A nanobody against a DUF503 domain-containing protein

The starting design was a 115-residue nanobody that sat across strands and loops of its target, a DUF503 domain-containing protein, using all three CDRs and part of its framework. All structures and changes in binding were predicted, not measured.

Target: MIIYAEIECLLYESNSLKEKRSLIKKVLSKIKNDFNVSVAELDYHDLWQRTKLGIVTISNEKARAEKVIQSVLKMIDTFPELERTITEIERV

Starting design: QVQLVESGGGLVQAGGSLRLSCAASGFTLSNATVAWYRQAPGKEREWVAAIWLLTGRIKYADSVKGRFTISRDNAKNTVYLQMNSLKPEDTAVYYCYVEDRRSYWGQGTQVTVSA

In silico complex, binder last:
Amino acid sequence: MIIYAEIECLLYESNSLKEKRSLIKKVLSKIKNDFNVSVAELDYHDLWQRTKLGIVTISNEKARAEKVIQSVLKMIDTFPELERTITEIERV
Amino acid sequence: QVQLVESGGGLVQAGGSLRLSCAASGFTLSNATVAWYRQAPGKEREWVAAIWLLTGRIKYADSVKGRFTISRDNAKNTVYLQMNSLKPEDTAVYYCYVEDRRSYWGQGTQVTVSA
């Protein structure tokens, strides 16, 4: 079972490209360290106050793969600097 | 064609007020982030205030908090910066920065606050 998510966020504490990239690096590193997923910024690389992340996970059980994705979303929602706006999930 | 037009700058005495406008044409601001930056001569451009129009979140730099108010008029596709209790330190060129799927800068409007 493969679950893929695209996640758009607004950034409330980023007022330059340098600050945006520093924050996204922290967020990506935390996702990579805490969860069994592949993650990347997919778009808006030059925007200061907006990002789009892609996340993918694989498991032999649908329920386990879904729990991983929901746990990542929940962790993203704990960042006060971020607000998740659009989340698109595709289940294979 | 996408355009941002700032207006409302000028010369004002300390303690006075001005209202800046950032009017967009060629796209709709409704989901955009709009921010005001300013740059005084010989200084780096600094962030002043922002509104995330999609969510309604508003933030101000500490140096302007309580004196400046950001607002919007969706019918006019315009964001405003109301500047009250102006100080000589507020003298700068003020820029509108807009972000949706791309980023855009206005050309700037001069604000001069005399002592």

Residues are numbered sequentially along each chain, not by an antibody scheme. CDR2 lay over target L10, Y12, E83 and T85, while CDR3 ran alongside target L47 to R50. Framework residues Y37 and W105 rested against target W48. Each design was made from the best so far, called the template, and substitutions always refer to the nanobody.

The first design changed N to Q at position 31 and E to Y at 99. The backbone of N31 had hydrogen-bonded to target R50, and E99 had lain along target L47 to Q49, bonding to the backbone of W48 and Q49. Judged against the template, the predicted hold was far looser. No reliable pose emerged, perhaps because a bulky ring could not reproduce the glutamate's hydrogen bonds.

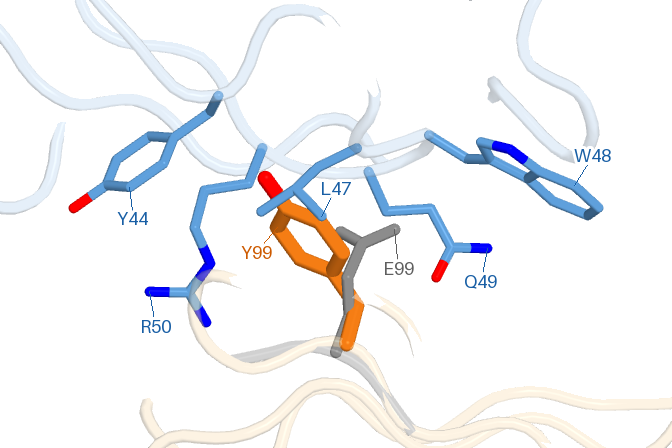
E to Y at 99, overlaid on the template's pose near target L47 to R50, with the old side chain gray, the new one orange and target residues blue. Throughout, dashed lines are the polar contacts of just the one model drawn; the description keeps to bonds found in a majority of the models.

Next came A to R at position 35 and Y to D at 97. A35 had grazed target Q49, and Y97 had rested on target W48. The computed effect on binding was a large reduction, with no dependable pose. Arginine may have crowded the site, or aspartate covered the tryptophan poorly.

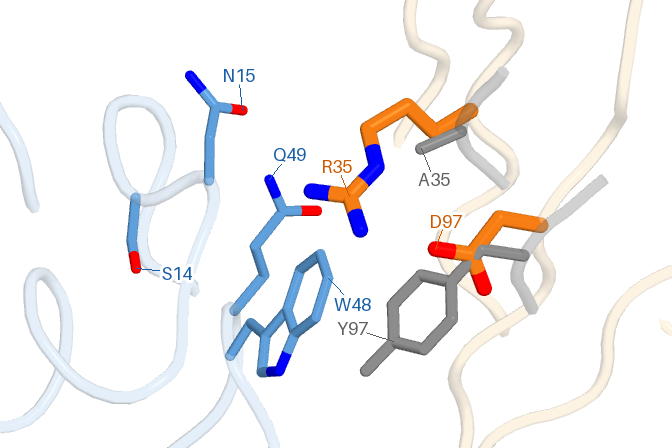
A to R at 35 and Y to D at 97, near target W48 and Q49.

In CDR2, W to Y at position 52 was paired with R to N at 57. W52 had covered target L10 to Y12 and bonded to the backbone of L11, while R57 had leaned on target Y12. The pair made for a better predicted binder and became the template. Y52 lay against target L10, Y12 and T85, and N57 hydrogen-bonded to target Y12 and E83. The smaller residues probably fitted this partly polar patch more closely, although neither was tested alone.

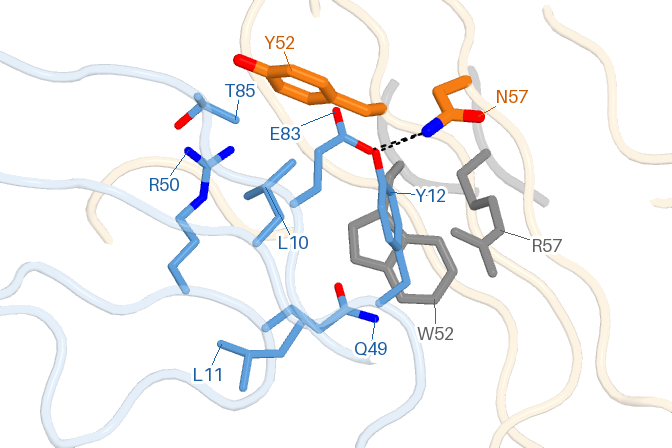
W to Y at 52 and R to N at 57, near target L10, Y12, E83 and T85.

The following design carried E to Q at position 99 and D to Y at 100. In this template E99 bonded to the backbone of target W48 to R50 and formed a salt bridge with R50, which the backbone of D100 also engaged. The modelled hold was much weaker, and the pose uncertain. Removing both negative charges beside an arginine was a plausible cause.

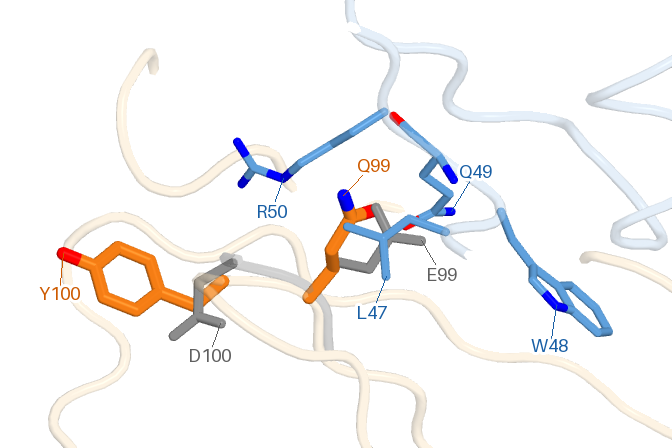
E to Q at 99 and D to Y at 100, overlaid on the template's pose near target L47 to R50.

E to Q at position 99 was then combined with A to Y at 32, where alanine had only brushed target R50. Predicted binding fell sharply, and no convincing pose was found. Glutamine keeps glutamate's shape, but its neutral amide may have been a poorer partner for backbone NH groups. The added tyrosine could also have interfered.

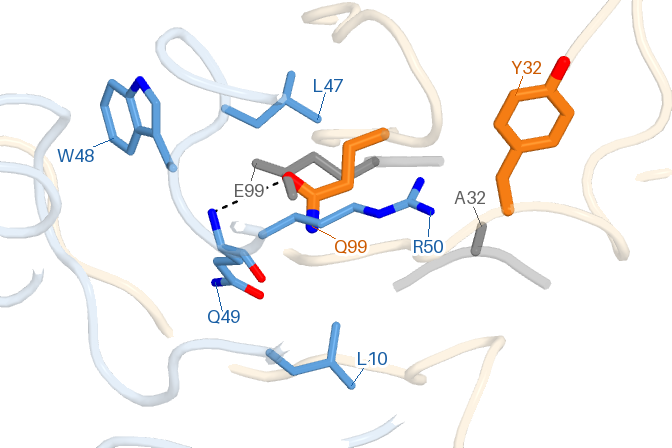
E to Q at 99 and A to Y at 32, near target L47 to R50.

Another design joined A to R at position 35, at the edge of target Q49, with Y to V at 52, whose ring had covered target L10, Y12 and T85. The result was a far worse predicted binder with no settled pose. Valine was probably too short for that patch, and arginine possibly too large for its site.

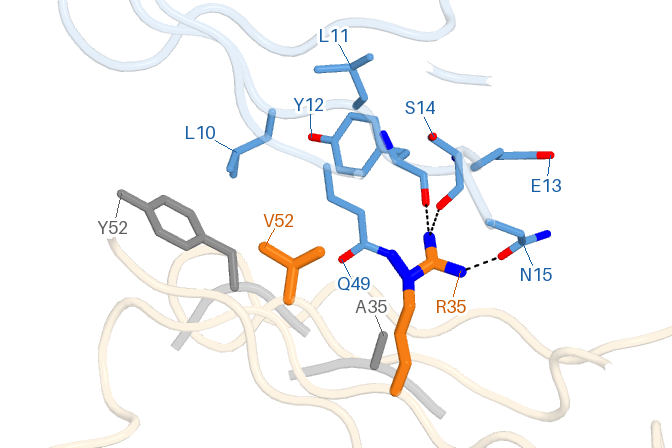
Y to V at 52 and A to R at 35, near target L10, Y12 and Q49.

R to Y at position 102 and S to K at 103 replaced residues that had scarcely reached target L47. The computed hold was looser than the template's. Y102 remained peripheral, while K103 lay on target L47 and bonded to the backbone of target D46. These added contacts did not explain the decline.

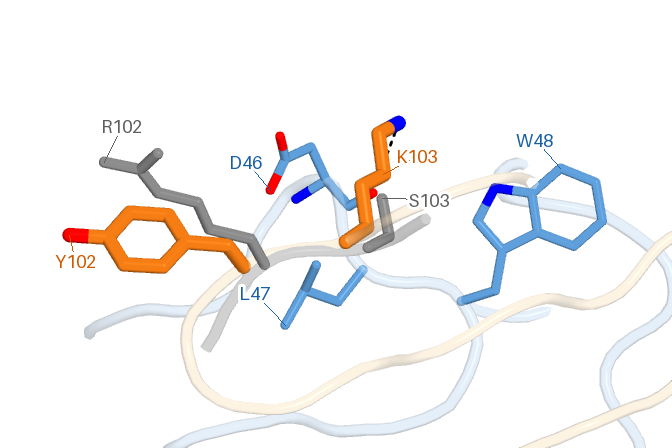
S to K at 103 and R to Y at 102, near target D46 and L47.

Y to I at position 97 accompanied E to Q at 99, the residue bonded along target W48 to R50. Y97 had lain against target W48 and Q49 and bonded to the backbone of W48. The predicted effect was a steep reduction, leaving no trustworthy pose. Glutamine at 99 had now fared badly with three different partners, which suggested that the carboxylate mattered.

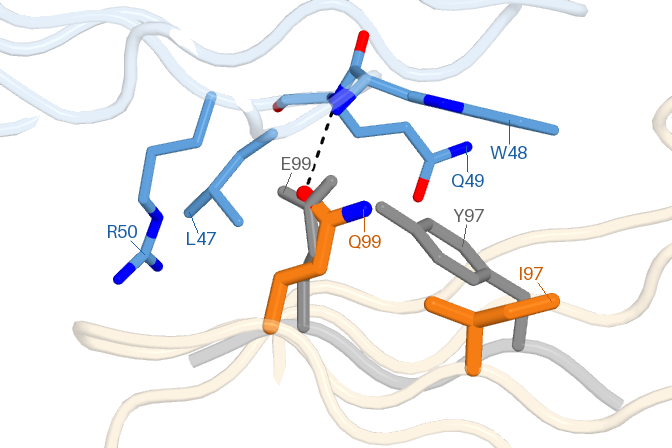
E to Q at 99 and Y to I at 97, near target L47 to R50.

The next substitutions were T to V at position 33 and D to K at 100. T33 had touched target L10 and hydrogen-bonded to target Q49, and D100 had met target R50 through its backbone. They made for a much poorer binder in the prediction, which could not place it reliably. Lysine may have been repelled by the arginine, though valine's share was unknown.

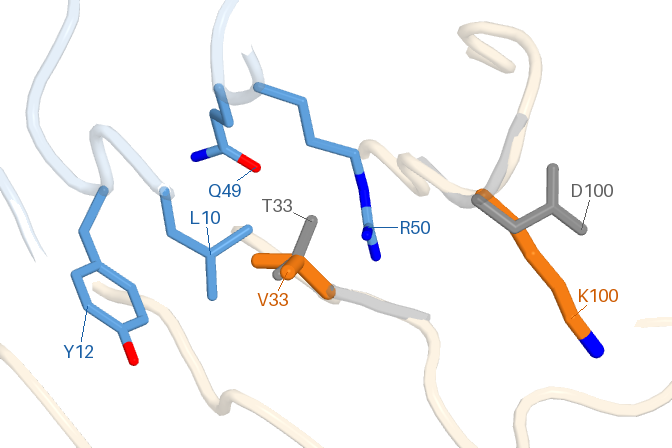
T to V at 33 and D to K at 100, overlaid on the template's pose near target L10, Q49 and R50.

T to I at position 33 was tried with Y to R at 97, replacing the residues that met target L10 and Q49, and target W48 and Q49, respectively. The predicted hold was firmer, and this design became the template. I33 nestled against target Y12 and Q49, and R97 lay on target W48. Isoleucine offered more nonpolar surface, and arginine may have formed a cation–π interaction with the tryptophan. The gain came even though E99 lost its salt bridge to target R50, so that bridge appeared dispensable.

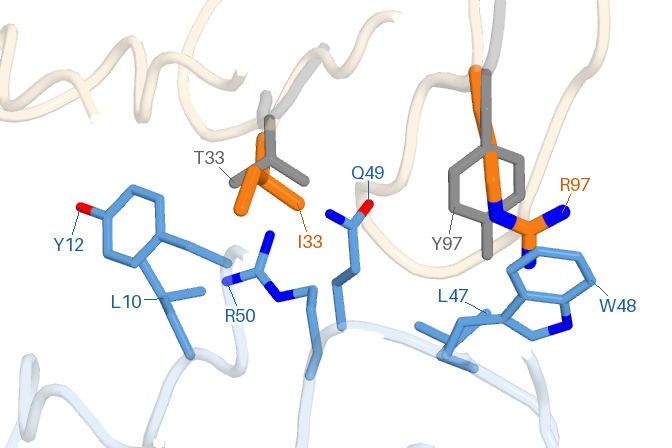
T to I at 33 and Y to R at 97, near target Y12, W48 and Q49.

A to V at position 35, bordering target Q49, came with Y to P at 52, over target L10, Y12 and T85. Computed binding dropped heavily. V35 pressed against target Q49, but P52 retained only target L10, and framework W47 lost target Y12. Proline probably left the patch poorly covered and may have distorted CDR2.

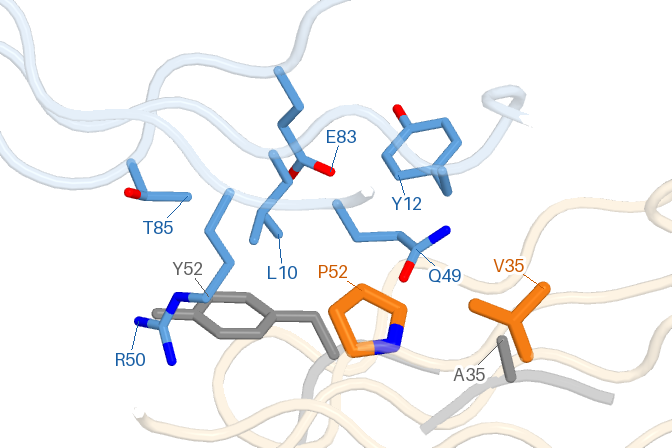
Y to P at 52 and A to V at 35, near target L10, Y12, Q49 and T85.

The next design changed R to S at position 97, which had rested on target W48, and S to F at 103, on the fringe of target L47. It was predicted to be a far worse binder. S97 made no lasting contact, and although F103 reached target L47 and W48, both I33 and W47 lost target Y12. The phenylalanine apparently could not replace a long side chain at 97.

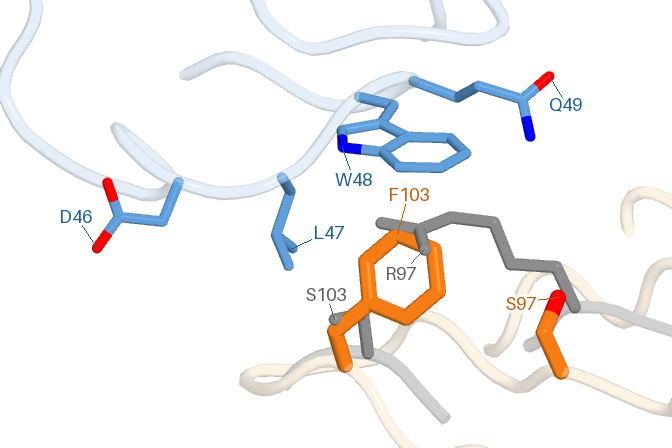
S to F at 103 and R to S at 97, near target L47 and W48.

L to S at position 29 was combined with D to E at 100. L29 had made no persistent target contact, and D100 had bonded to target R50 through its backbone. The modelled hold was firmer, and both substitutions entered the template. S29 stayed off the interface and E100 kept the backbone bond, while N31 gained a hydrogen bond to target E8 and I33 reached target R50. The benefit seemed indirect, perhaps a small resettling of CDR1.

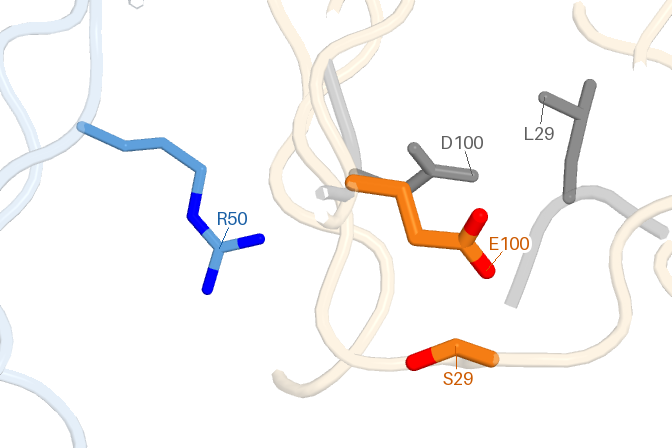
D to E at 100 and L to S at 29, with target R50.

L to A at position 54 and N to Y at 57 followed. L54 had rested on target I86, and N57 had hydrogen-bonded to target Y12 and E83. The predicted effect was a large reduction. A54 lost touch with the target, Y57 lay on target Y12 and E83 without the bonds, and N31 lost its side-chain bonds to target E8 and R50. Bulk seemed a poor exchange for well-placed polar groups, though the shortened residue 54 may have counted as much.

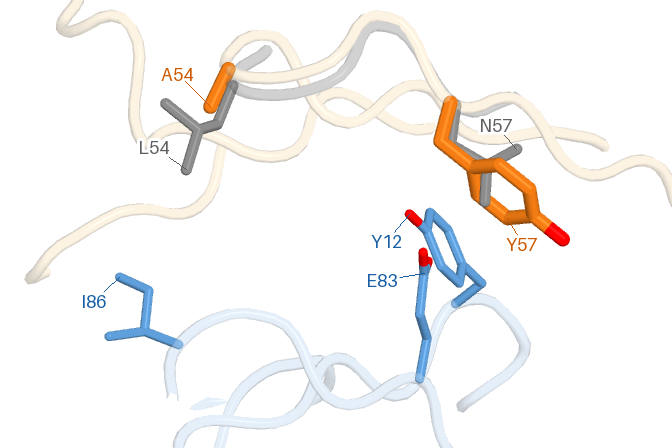
N to Y at 57 and L to A at 54, near target Y12, E83 and I86.

Leucine was introduced twice, as Y to L at position 52, over target L10, Y12 and T85, and E to L at 100, whose backbone had bonded to target R50. This made for a much worse computed binder. L52 no longer reached target T85, and L100 merely skimmed target L47 and R50. Shorter reach and the loss of an acid near the arginine were both plausible causes.

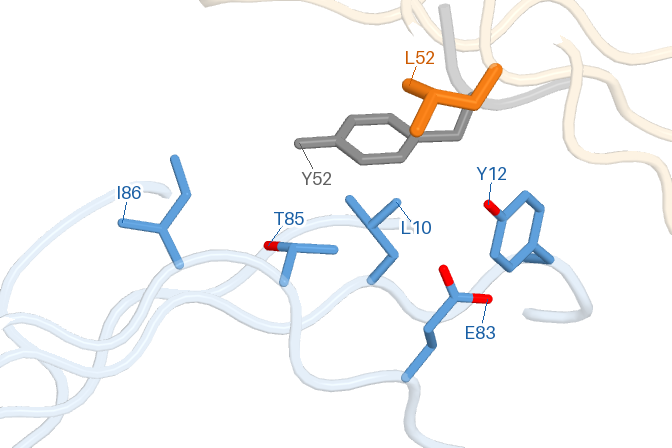
Y to L at 52, near target L10, Y12 and T85.

Another design carried L to H at position 54 and K to F at 59, where the old residues had touched target I86 and Y12, respectively. Its predicted hold was far looser. H54 made no stable contact, while F59 spread over target L10, Y12 and E83, and Y52 lost target Y12. The new ring may have displaced an existing contact.

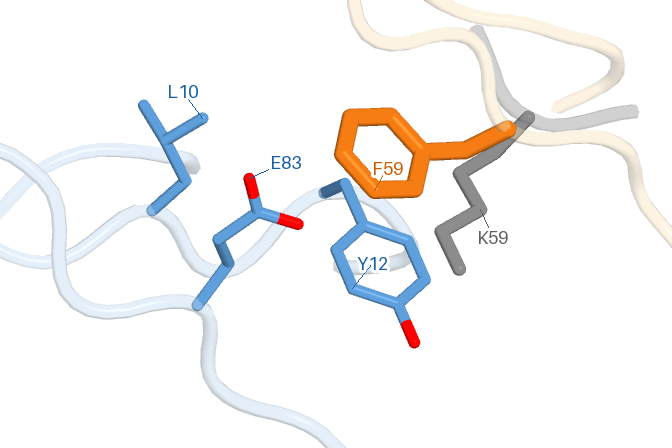
K to F at 59, near target L10, Y12 and E83.

R to W at position 102 and S to W at 103 returned to the residues bordering target L47. Modelled binding was greatly reduced. W102 stayed marginal and W103 lay on target D46 and L47, but E99 lost its bond to the backbone of target R50, and N31 its bond to target E8. Bulk at the rim may have shifted the nanobody off more useful contacts.

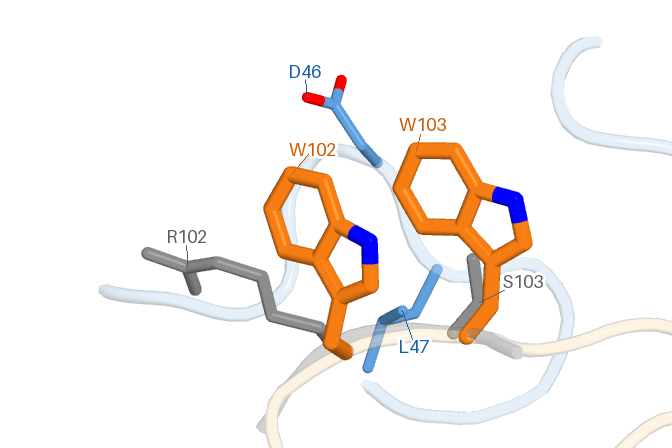
S to W at 103 and R to W at 102, near target D46 and L47.

Y to W at position 52 was paired with L to F at 54, altering the residues over target L10, Y12 and T85, and target I86, respectively. The prediction was for a far worse binder. W52 kept the tyrosine's partners, but F54 lost target I86, and the side chain of N31 again let go of target E8 and R50. No replacement at 54 had kept that contact, suggesting that leucine's shape suited it.

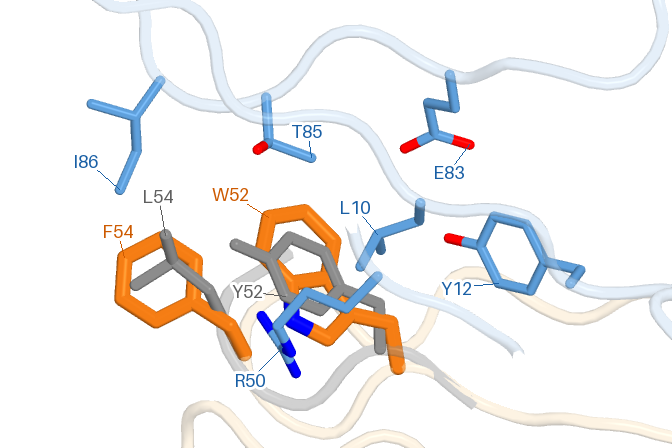
Y to W at 52 and L to F at 54, near target L10, Y12, T85 and I86.

The best design was therefore the template carrying S29, I33, Y52, N57, R97 and E100. It was predicted to bind far better than the starting design, with a confidently modelled interface.

Final design: QVQLVESGGGLVQAGGSLRLSCAASGFTSSNAIVAWYRQAPGKEREWVAAIYLLTGNIKYADSVKGRFTISRDNAKNTVYLQMNSLKPEDTAVYYCRVEERRSYWGQGTQVTVSA

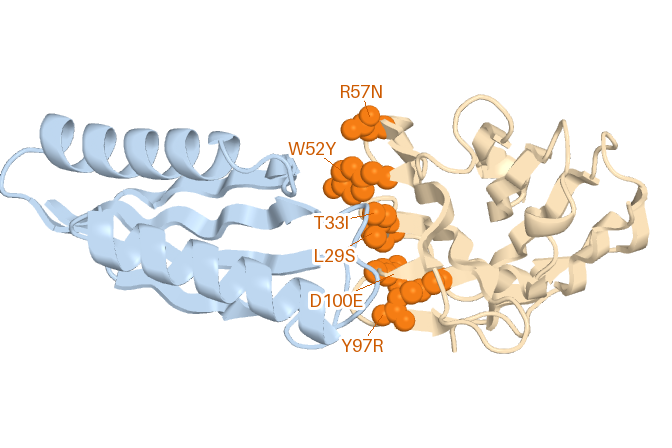
The whole final complex, with the target pale blue, the nanobody pale orange and side chains that differ from the start as orange spheres.

Because substitutions came in pairs, the preferences of single positions remained inferences. Along target L47 to R50, the predictions favored glutamate at nanobody position 99 to bond with the backbone, an acidic residue at 100, and a long side chain at 97, arginine in the best design, to join Y37 and W105 around target W48. On the neighboring patch they favored tyrosine at 52 across target L10, Y12 and T85, asparagine at 57 to bond with target Y12 and E83, and leucine at 54 against target I86. Between these regions, isoleucine at 33 supplied packing and asparagine at 31 bonded to target E8 and R50. The predictions disfavored losing either acid at 99 or 100, shortening 52 or 97, replacing L54, and adding bulk at 35, 59 or 103, where new contacts did not translate into better computed binding.